Side-chain substitutions in an antibody Fv against an acyl carrier protein

The site on this Micromonosporaceae acyl carrier protein mixes acidic and greasy surface: glutamates lie among leucines on helices and loops, with a histidine and an arginine nearby. A binder has to cover the hydrocarbon without burying charges that lack a partner.

Target sequence: MSQLTIADLAELLRSTTGSGERVTDYGAFAQTEFAELGYDSLALLEAASRLQREHGVTLSDLEISELHTPGELLALVQSRTVGAA

Starting Fv: VH: DVQLQESGPSLVKPSQTLSLTCSVTGDSVSKVTNSWIRKFPGNRLEYMGYVNPSGETLYNPSLKSRISITRDTSKNQYYLDLNSVTTEDTATYYCANRGFRYWGQGTLVTVSA VL: DIVLTQSPATLSVTPGNSVSLSCRASQSIERLLHWYQQKSHESPRLLIKYATLRMSGIPSRFSGSGSGTDFTLSINSVETEDFGMYFCQQSKEDLRTFGGGTKLEIK

Predicted starting complex, target first:
């Protein structure tokens, strides 16, 4: 249907860890490194698992290891959910 | 701030093993994928391979059994060994991590008799 | 192996003018194409990730487009600090490959 948005991803990450404040500035969120947002590699692996289950998007361990920010995760996910339009 | 720096010999004789070290600060080599890339004269870049957080490696098939990438997490370093070098291995060698987001300065290695 | 072909090999431009650099993949790589700048005596710098995502600190005059096999890096109003080599790189396969580069030089 519609592509995932940064807001969708923010909620997925927050709900996956059960922690964190609600995002009020999506631009800043998208550019802030995961570590600064409090998301470690375990959180990213769980988020990837949810993306697989809920949106049919598969991310490899190598791809996950190369992500720094939510904006990068969103760009990668969007590259796969639309079939590159 | 993540910083990478290559070190090792600048001159290696043919048939010897080229051994380089990447020293990392601001990142943990045990938690990221660590890569080696080289740039030949003429500006061609070649991805050589990686070692990932679980210790698994991927090597460029063009290098086959000549290459080894290892790490020492207590020193926060990772290493390149390239066996049986020839003059065709003359290049600037870079370490890079996190999908090539961070790069070392590069070190020129010349293979010459 | 996925081959990336960059064109032109050299692009001469007067500062202030705009340019487009091409990268073509031998098979579809979706939007898994990244752009790097390398100035003389420097290491590569990541400019654009996933075809269109400009990295923090990269000037807005840089933009990327494309998907599948054809990709473009555009530089609006080239500045003197923009001269150097530009490389594309794919991450569709674990064995990453780079394009042959485009040299951007002053006309």

All structures and binding outcomes here are computational estimates, and none has been measured. Binder residues are marked HC (heavy chain) or LC (light chain), unmarked residues belong to the target, and numbering is sequential along each chain. Each mutant is made from and compared with the working design, the best so far, which is initially the starting Fv.

With HC Arg101 to Asp in CDR-H3 and LC Asp94 to Glu in CDR-L3, predicted binding suffers. HC Arg101 rests against His68; the aspartate hydrogen-bonds to it but brings negative charge close to Glu72. Position LC 94 touches Leu62 with either acid. Repulsion from Glu72 is a plausible cause, although the substitutions are not separated.

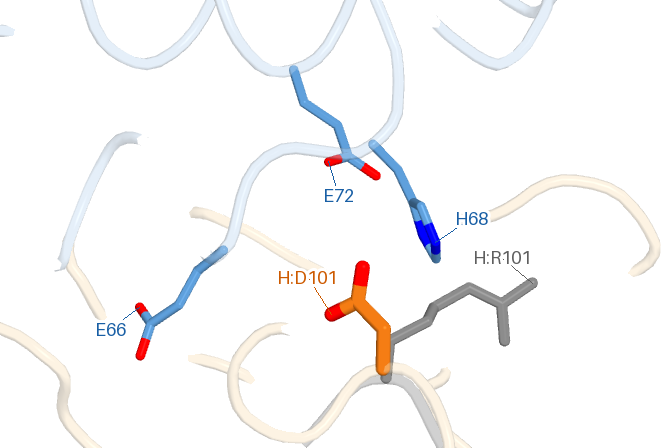
HC Arg101 to Asp near Glu66, His68 and Glu72, with the old side chain in gray, the new in orange and target residues in blue. Only one of the repeated predictions is pictured each time, with dashes for its possible hydrogen bonds; only those that persist from model to model count as bonds in the text.

For the mutant combining LC Arg31 to Phe in CDR-L1 and LC Tyr50 to Asp in CDR-L2, the computed result is a large loss. Originally LC Arg31 hydrogen-bonds to the Gln78 backbone and touches Ser79, while LC Tyr50 covers Leu67, Glu72, Ala75 and Leu76. The mutant has no reliable placement on the target. An aspartate may be ill suited to this greasy patch beside a glutamate.

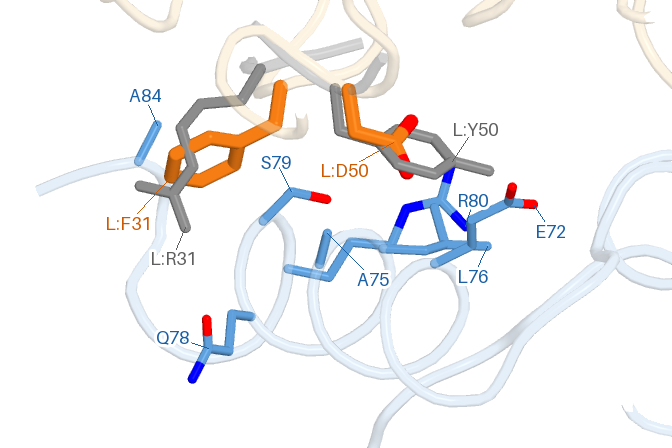
LC Arg31 to Phe and LC Tyr50 to Asp, overlaid on the earlier pose near Glu72, Leu76, Gln78 and Ser79.

Given LC Tyr50 to Val and LC Asp94 to Trp, the Fv is expected to bind far worse. Its orientation is uncertain, so new contacts cannot be assigned. Valine may be too short for the patch around Leu76, or tryptophan too bulky beside Leu62.

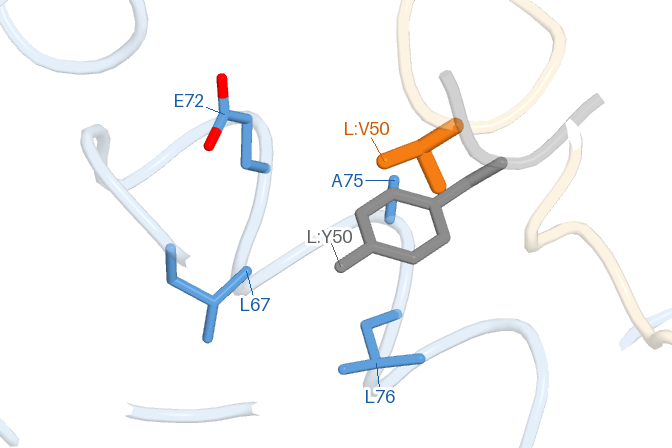
LC Tyr50 to Val with Leu67, Glu72, Ala75 and Leu76.

When LC Arg31 to Gln accompanies LC Tyr50 to Arg, predicted binding drops sharply. Arginine could in principle pair with Glu72, but it would also put charge against Ala75 and Leu76. No dependable complex emerges to show which substitution is responsible.

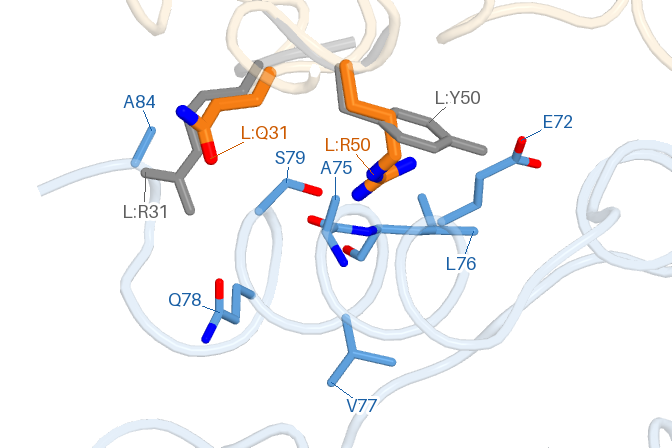
LC Arg31 to Gln and LC Tyr50 to Arg, overlaid on the earlier pose near Glu72, Ala75, Leu76 and Ser79.

With HC Gly99 to Thr and HC Tyr102 to Lys, both in CDR-H3, modelled binding weakens. The threonine presses on Glu66, which glycine only grazes, and the lysine gives up the tyrosine's contact with His68. HC Arg101 gains a salt bridge to Glu72, but LC Lys49 loses its own, along with its hydrogen bond to the Glu66 backbone, and HC Thr33 leaves Leu62. The disturbance thus appears to spread across both chains.

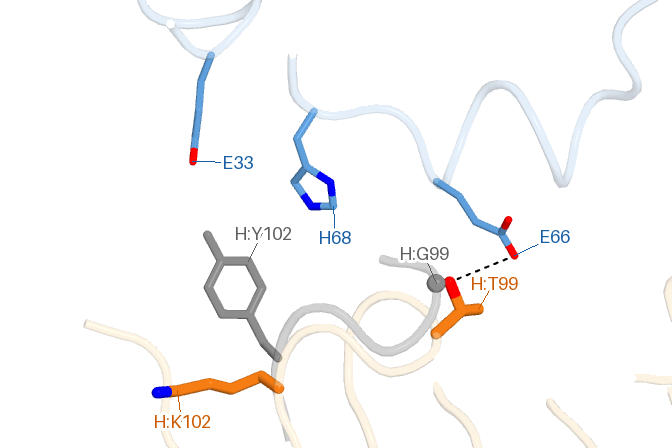
HC Gly99 to Thr and HC Tyr102 to Lys near Glu33, Glu66 and His68.

For HC Arg98 to Lys in CDR-H3, the prediction is near parity with the working design, which is retained. Both side chains lie against His68, and the mutant adds a backbone hydrogen bond to it. One long, basic residue apparently stands in for the other.

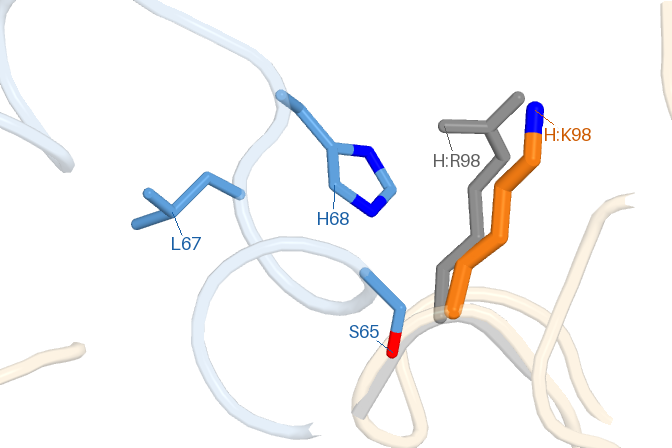
HC Arg98 to Lys with Ser65, Leu67 and His68.

If the binder carries LC Glu30 to Lys in CDR-L1, it is expected to bind worse. The glutamate forms a salt bridge with Arg80, whereas the lysine only brushes that end of the target, and LC Arg31 loses its packing on Ser79. Replacing a complementary charge with a like one probably loosens this edge.

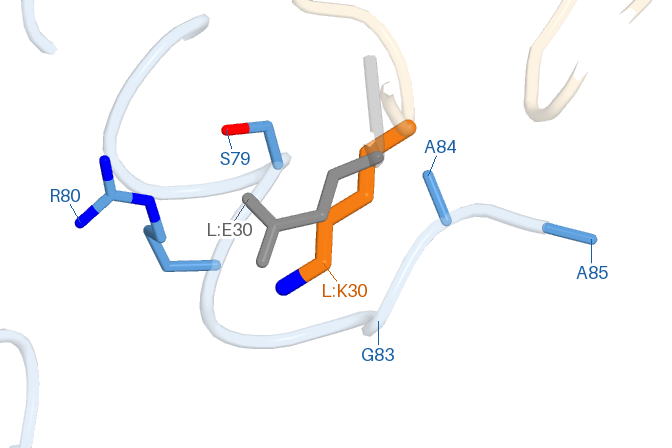
LC Glu30 to Lys near Ser79, Arg80, Ala84 and Ala85.

On making LC Met55 to Trp in CDR-L2, computed binding goes down. The methionine scarcely reaches Glu72, while the tryptophan meets His68 and HC Arg101 gains a salt bridge to Glu33. These added contacts do not explain the loss.

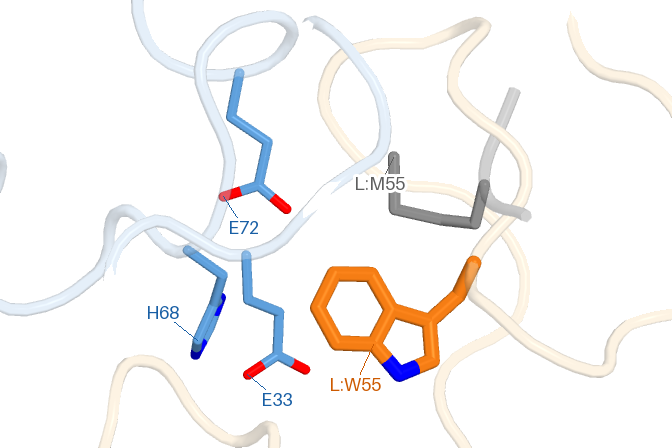
LC Met55 to Trp with Glu33, His68 and Glu72.

With LC Arg31 to Tyr and the framework substitution LC Lys49 to Ala, predicted binding suffers greatly. The tyrosine keeps the Ser79 contact but not the hydrogen bond to Gln78. Alanine cannot reproduce the lysine's salt bridge to Glu72 or its bond to the Glu66 backbone. HC Arg101 pairs with Glu72 instead, which apparently does not make up for these combined losses.

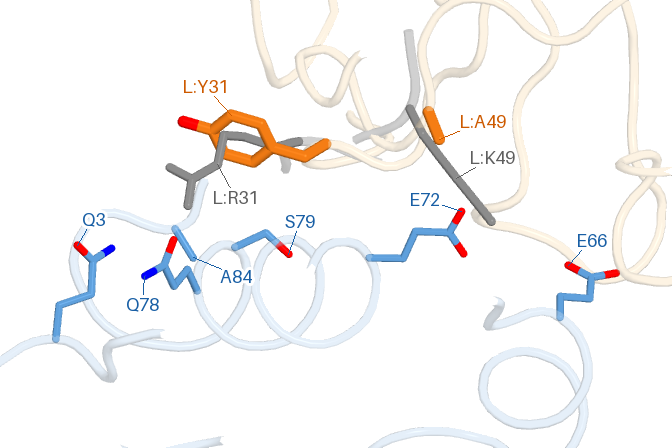
LC Arg31 to Tyr and LC Lys49 to Ala near Glu66, Glu72, Gln78 and Ser79.

For HC Tyr50 to His in CDR-H2, the modelled result is about level with the working design, and the tyrosine stays. Either ring lies against Leu62, suggesting that a flat side chain suffices without the phenol group.

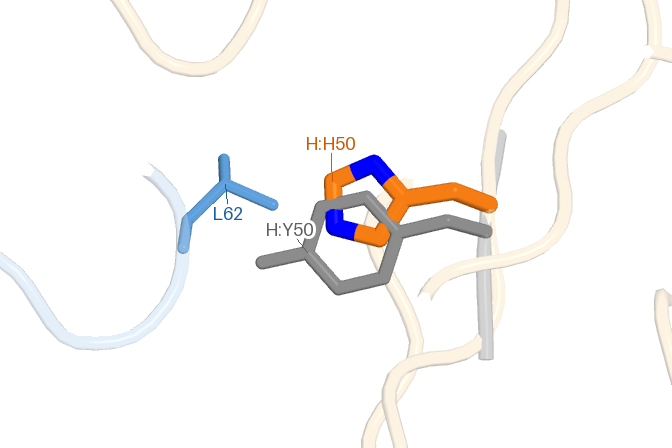
HC Tyr50 to His beside Leu62.

Given LC Leu32 to Ile in CDR-L1 and LC Tyr50 to Leu, the Fv is expected to bind better. The isoleucine settles on Leu76, which LC Leu32 only skims, while LC Leu50 narrows the tyrosine's broad footprint to Glu72. LC Arg31 gains contact with Ala75, and HC Arg101 eases away from His68. The aliphatic pair may let CDR-L1 fit the helix more closely. This mutant becomes the working design.

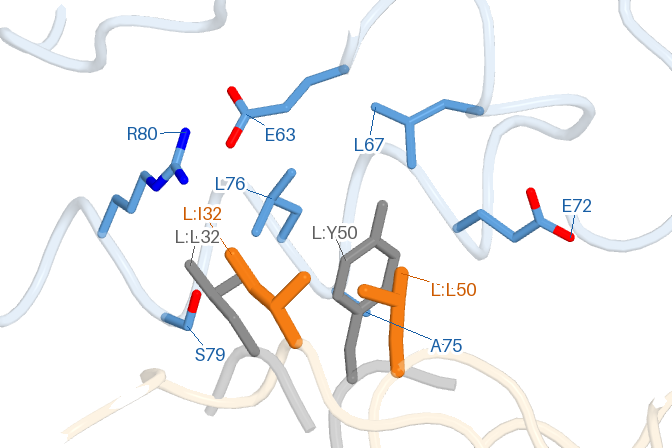
LC Leu32 to Ile and LC Tyr50 to Leu with Leu67, Glu72, Ala75 and Leu76.

On making HC Arg101 to Lys, predicted binding goes up. The arginine now has only marginal contact with His68, whereas the lysine forms a salt bridge with Glu33 in a target loop. The charge is unchanged, so the gain probably reflects its better placement. The substitution is carried forward.

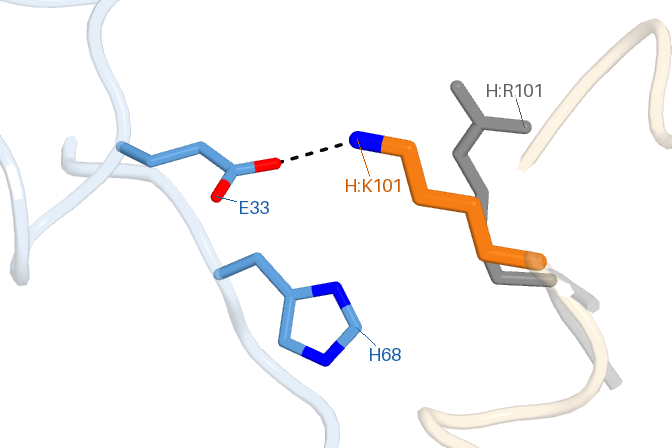
HC Arg101 to Lys with Glu33 and His68.

With LC Arg31 to Glu and LC Leu50 to Arg, computed binding deteriorates severely. In the working design, LC Arg31 lies along Ala75, Leu76 and Ser79, and LC Leu50 against Glu72. The mutant cannot be positioned with confidence. Charge reversal beside an acidic target and new charge at a greasy patch could each contribute.

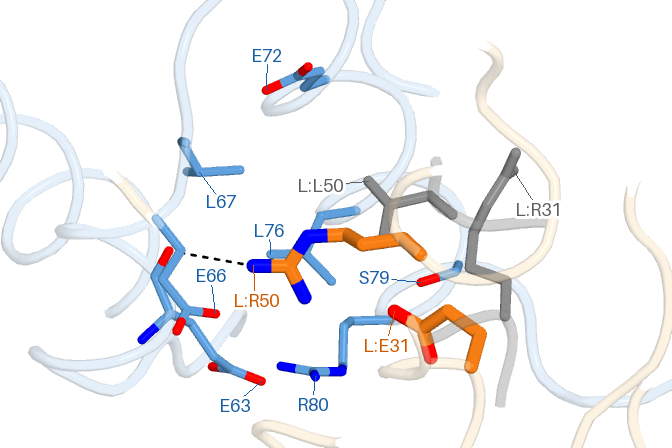
LC Arg31 to Glu and LC Leu50 to Arg near Glu63, Glu72, Leu76 and Arg80.

For LC Leu50 to Tyr, the predicted result is a loss. The ring again spans Leu67, Glu72, Ala75 and Leu76, and HC Arg98 gains a backbone hydrogen bond to His68, but LC Arg31 loses Ala75. This single reversion shows that leucine is favored in this background despite touching less, perhaps because it leaves room for CDR-L1.

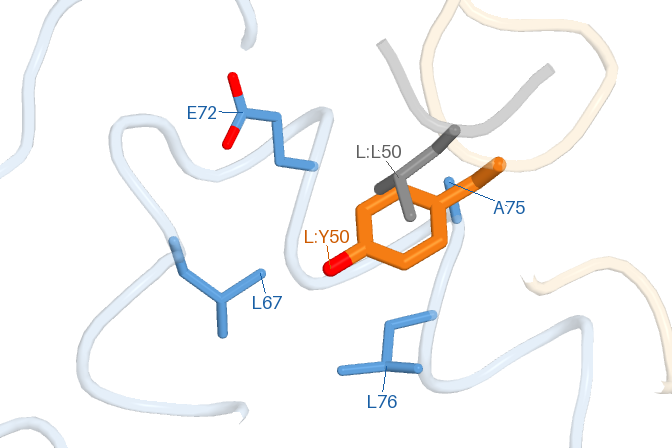
LC Leu50 to Tyr with Leu67, Glu72, Ala75 and Leu76.

If the binder carries HC Arg98 to Val, it is expected to bind worse. Valine still touches His68, so that contact alone does not account for the difference. Since lysine was tolerated earlier, length or positive charge probably matters here.

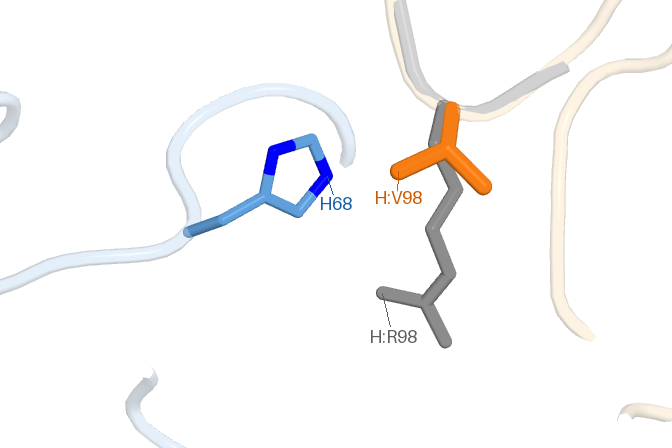
HC Arg98 to Val beside His68.

When HC Gly99 to His accompanies LC Asp94 to Ile, modelled binding falls steeply. The original residues sit by Glu66 and Leu62, respectively, and the mutant yields no trustworthy arrangement. Crowding near Glu66 is possible, as is a cost from removing the aspartate.

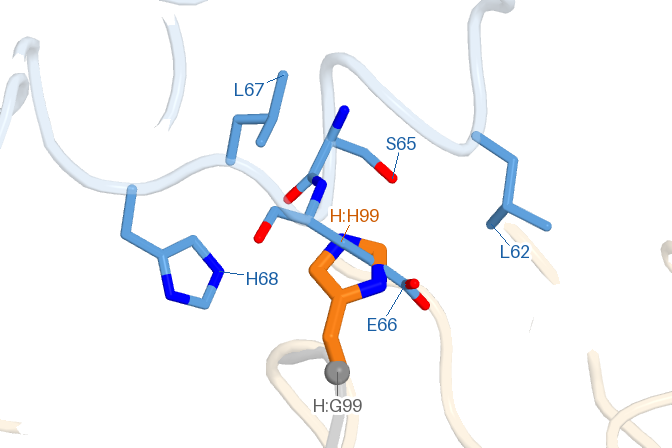
HC Gly99 to His, overlaid on the earlier pose near Leu62, Ser65, Glu66 and His68.

With LC Leu53 to Phe in CDR-L2, predicted binding is essentially unaffected, and leucine is kept. The ring extends the contact from Glu72 to Gly71 and Ala75, while HC Arg98 and LC Lys49 make further contacts with His68. The position seems to accommodate extra bulk without benefiting from it.

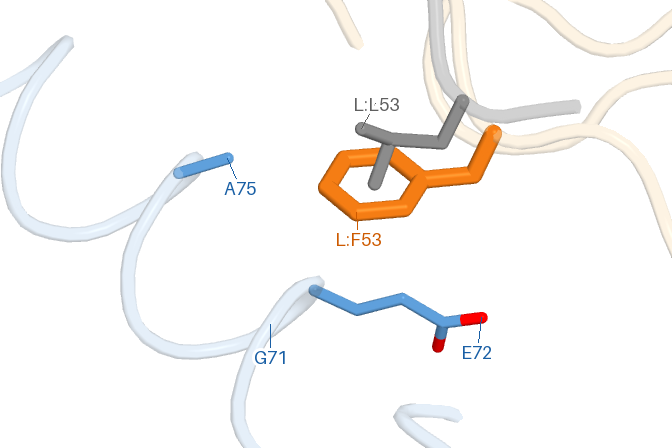
LC Leu53 to Phe with Gly71, Glu72 and Ala75.

For HC Gly99 to Leu, the computed result is a loss. Leucine packs against Glu66 where glycine leaves space, and a new salt bridge from HC Arg98 to Glu33 does not compensate. Together with the threonine and histidine mutants, this suggests that the loop needs glycine's small size or backbone freedom.

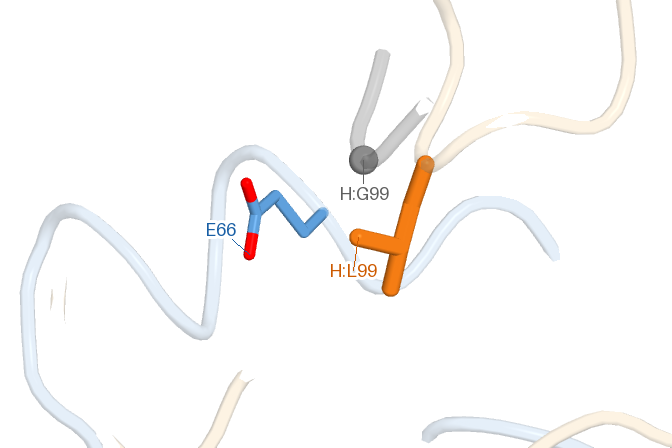
HC Gly99 to Leu beside Glu66.

The best design overall carries LC Leu32 to Ile, LC Tyr50 to Leu and HC Arg101 to Lys. It is predicted to bind better than the starting Fv, with a confidently modelled interface.

Final Fv: VH: DVQLQESGPSLVKPSQTLSLTCSVTGDSVSKVTNSWIRKFPGNRLEYMGYVNPSGETLYNPSLKSRISITRDTSKNQYYLDLNSVTTEDTATYYCANRGFKYWGQGTLVTVSA VL: DIVLTQSPATLSVTPGNSVSLSCRASQSIERILHWYQQKSHESPRLLIKLATLRMSGIPSRFSGSGSGTDFTLSINSVETEDFGMYFCQQSKEDLRTFGGGTKLEIK

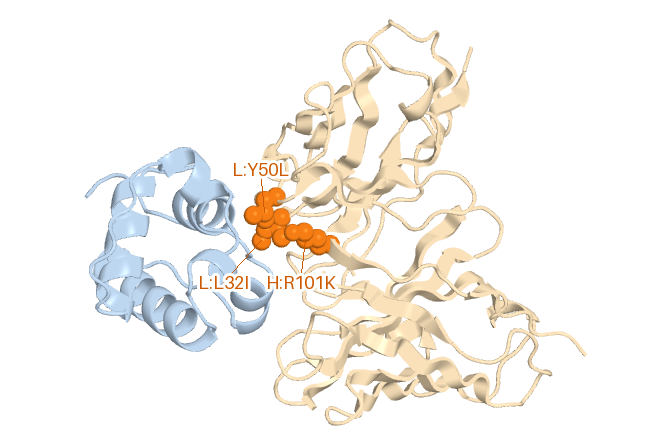
The final complex, with the target in pale blue, the binder in pale orange and side chains that differ from the start as orange spheres.

The predictions favor complementary charges around a modest aliphatic patch. Lysine at HC 101 meets Glu33, LC Lys49 pairs with Glu72 and hydrogen-bonds to His68 and the Glu66 backbone, and LC Glu30 meets Arg80. LC Arg96 bridges to Glu66 and joins HC Thr33 and LC Asp94 around Leu62; neither it nor HC Thr33 is varied here. His68 suits a long, basic residue at HC 98. Along the helix from Glu72 to Ser79, the preferred combination is LC Arg31, LC Ile32 and LC Leu50, with leucine or phenylalanine at LC 53.

The predictions disfavor added bulk at HC 99, tryptophan at LC 55, valine at HC 98 and lysine facing Arg80. With less certainty, because the evidence comes from paired substitutions, they also argue against acid at HC 101, charge at LC 50 and replacement of LC Arg31 or LC Lys49. Well-placed side chains appear to matter more on this target than a larger footprint.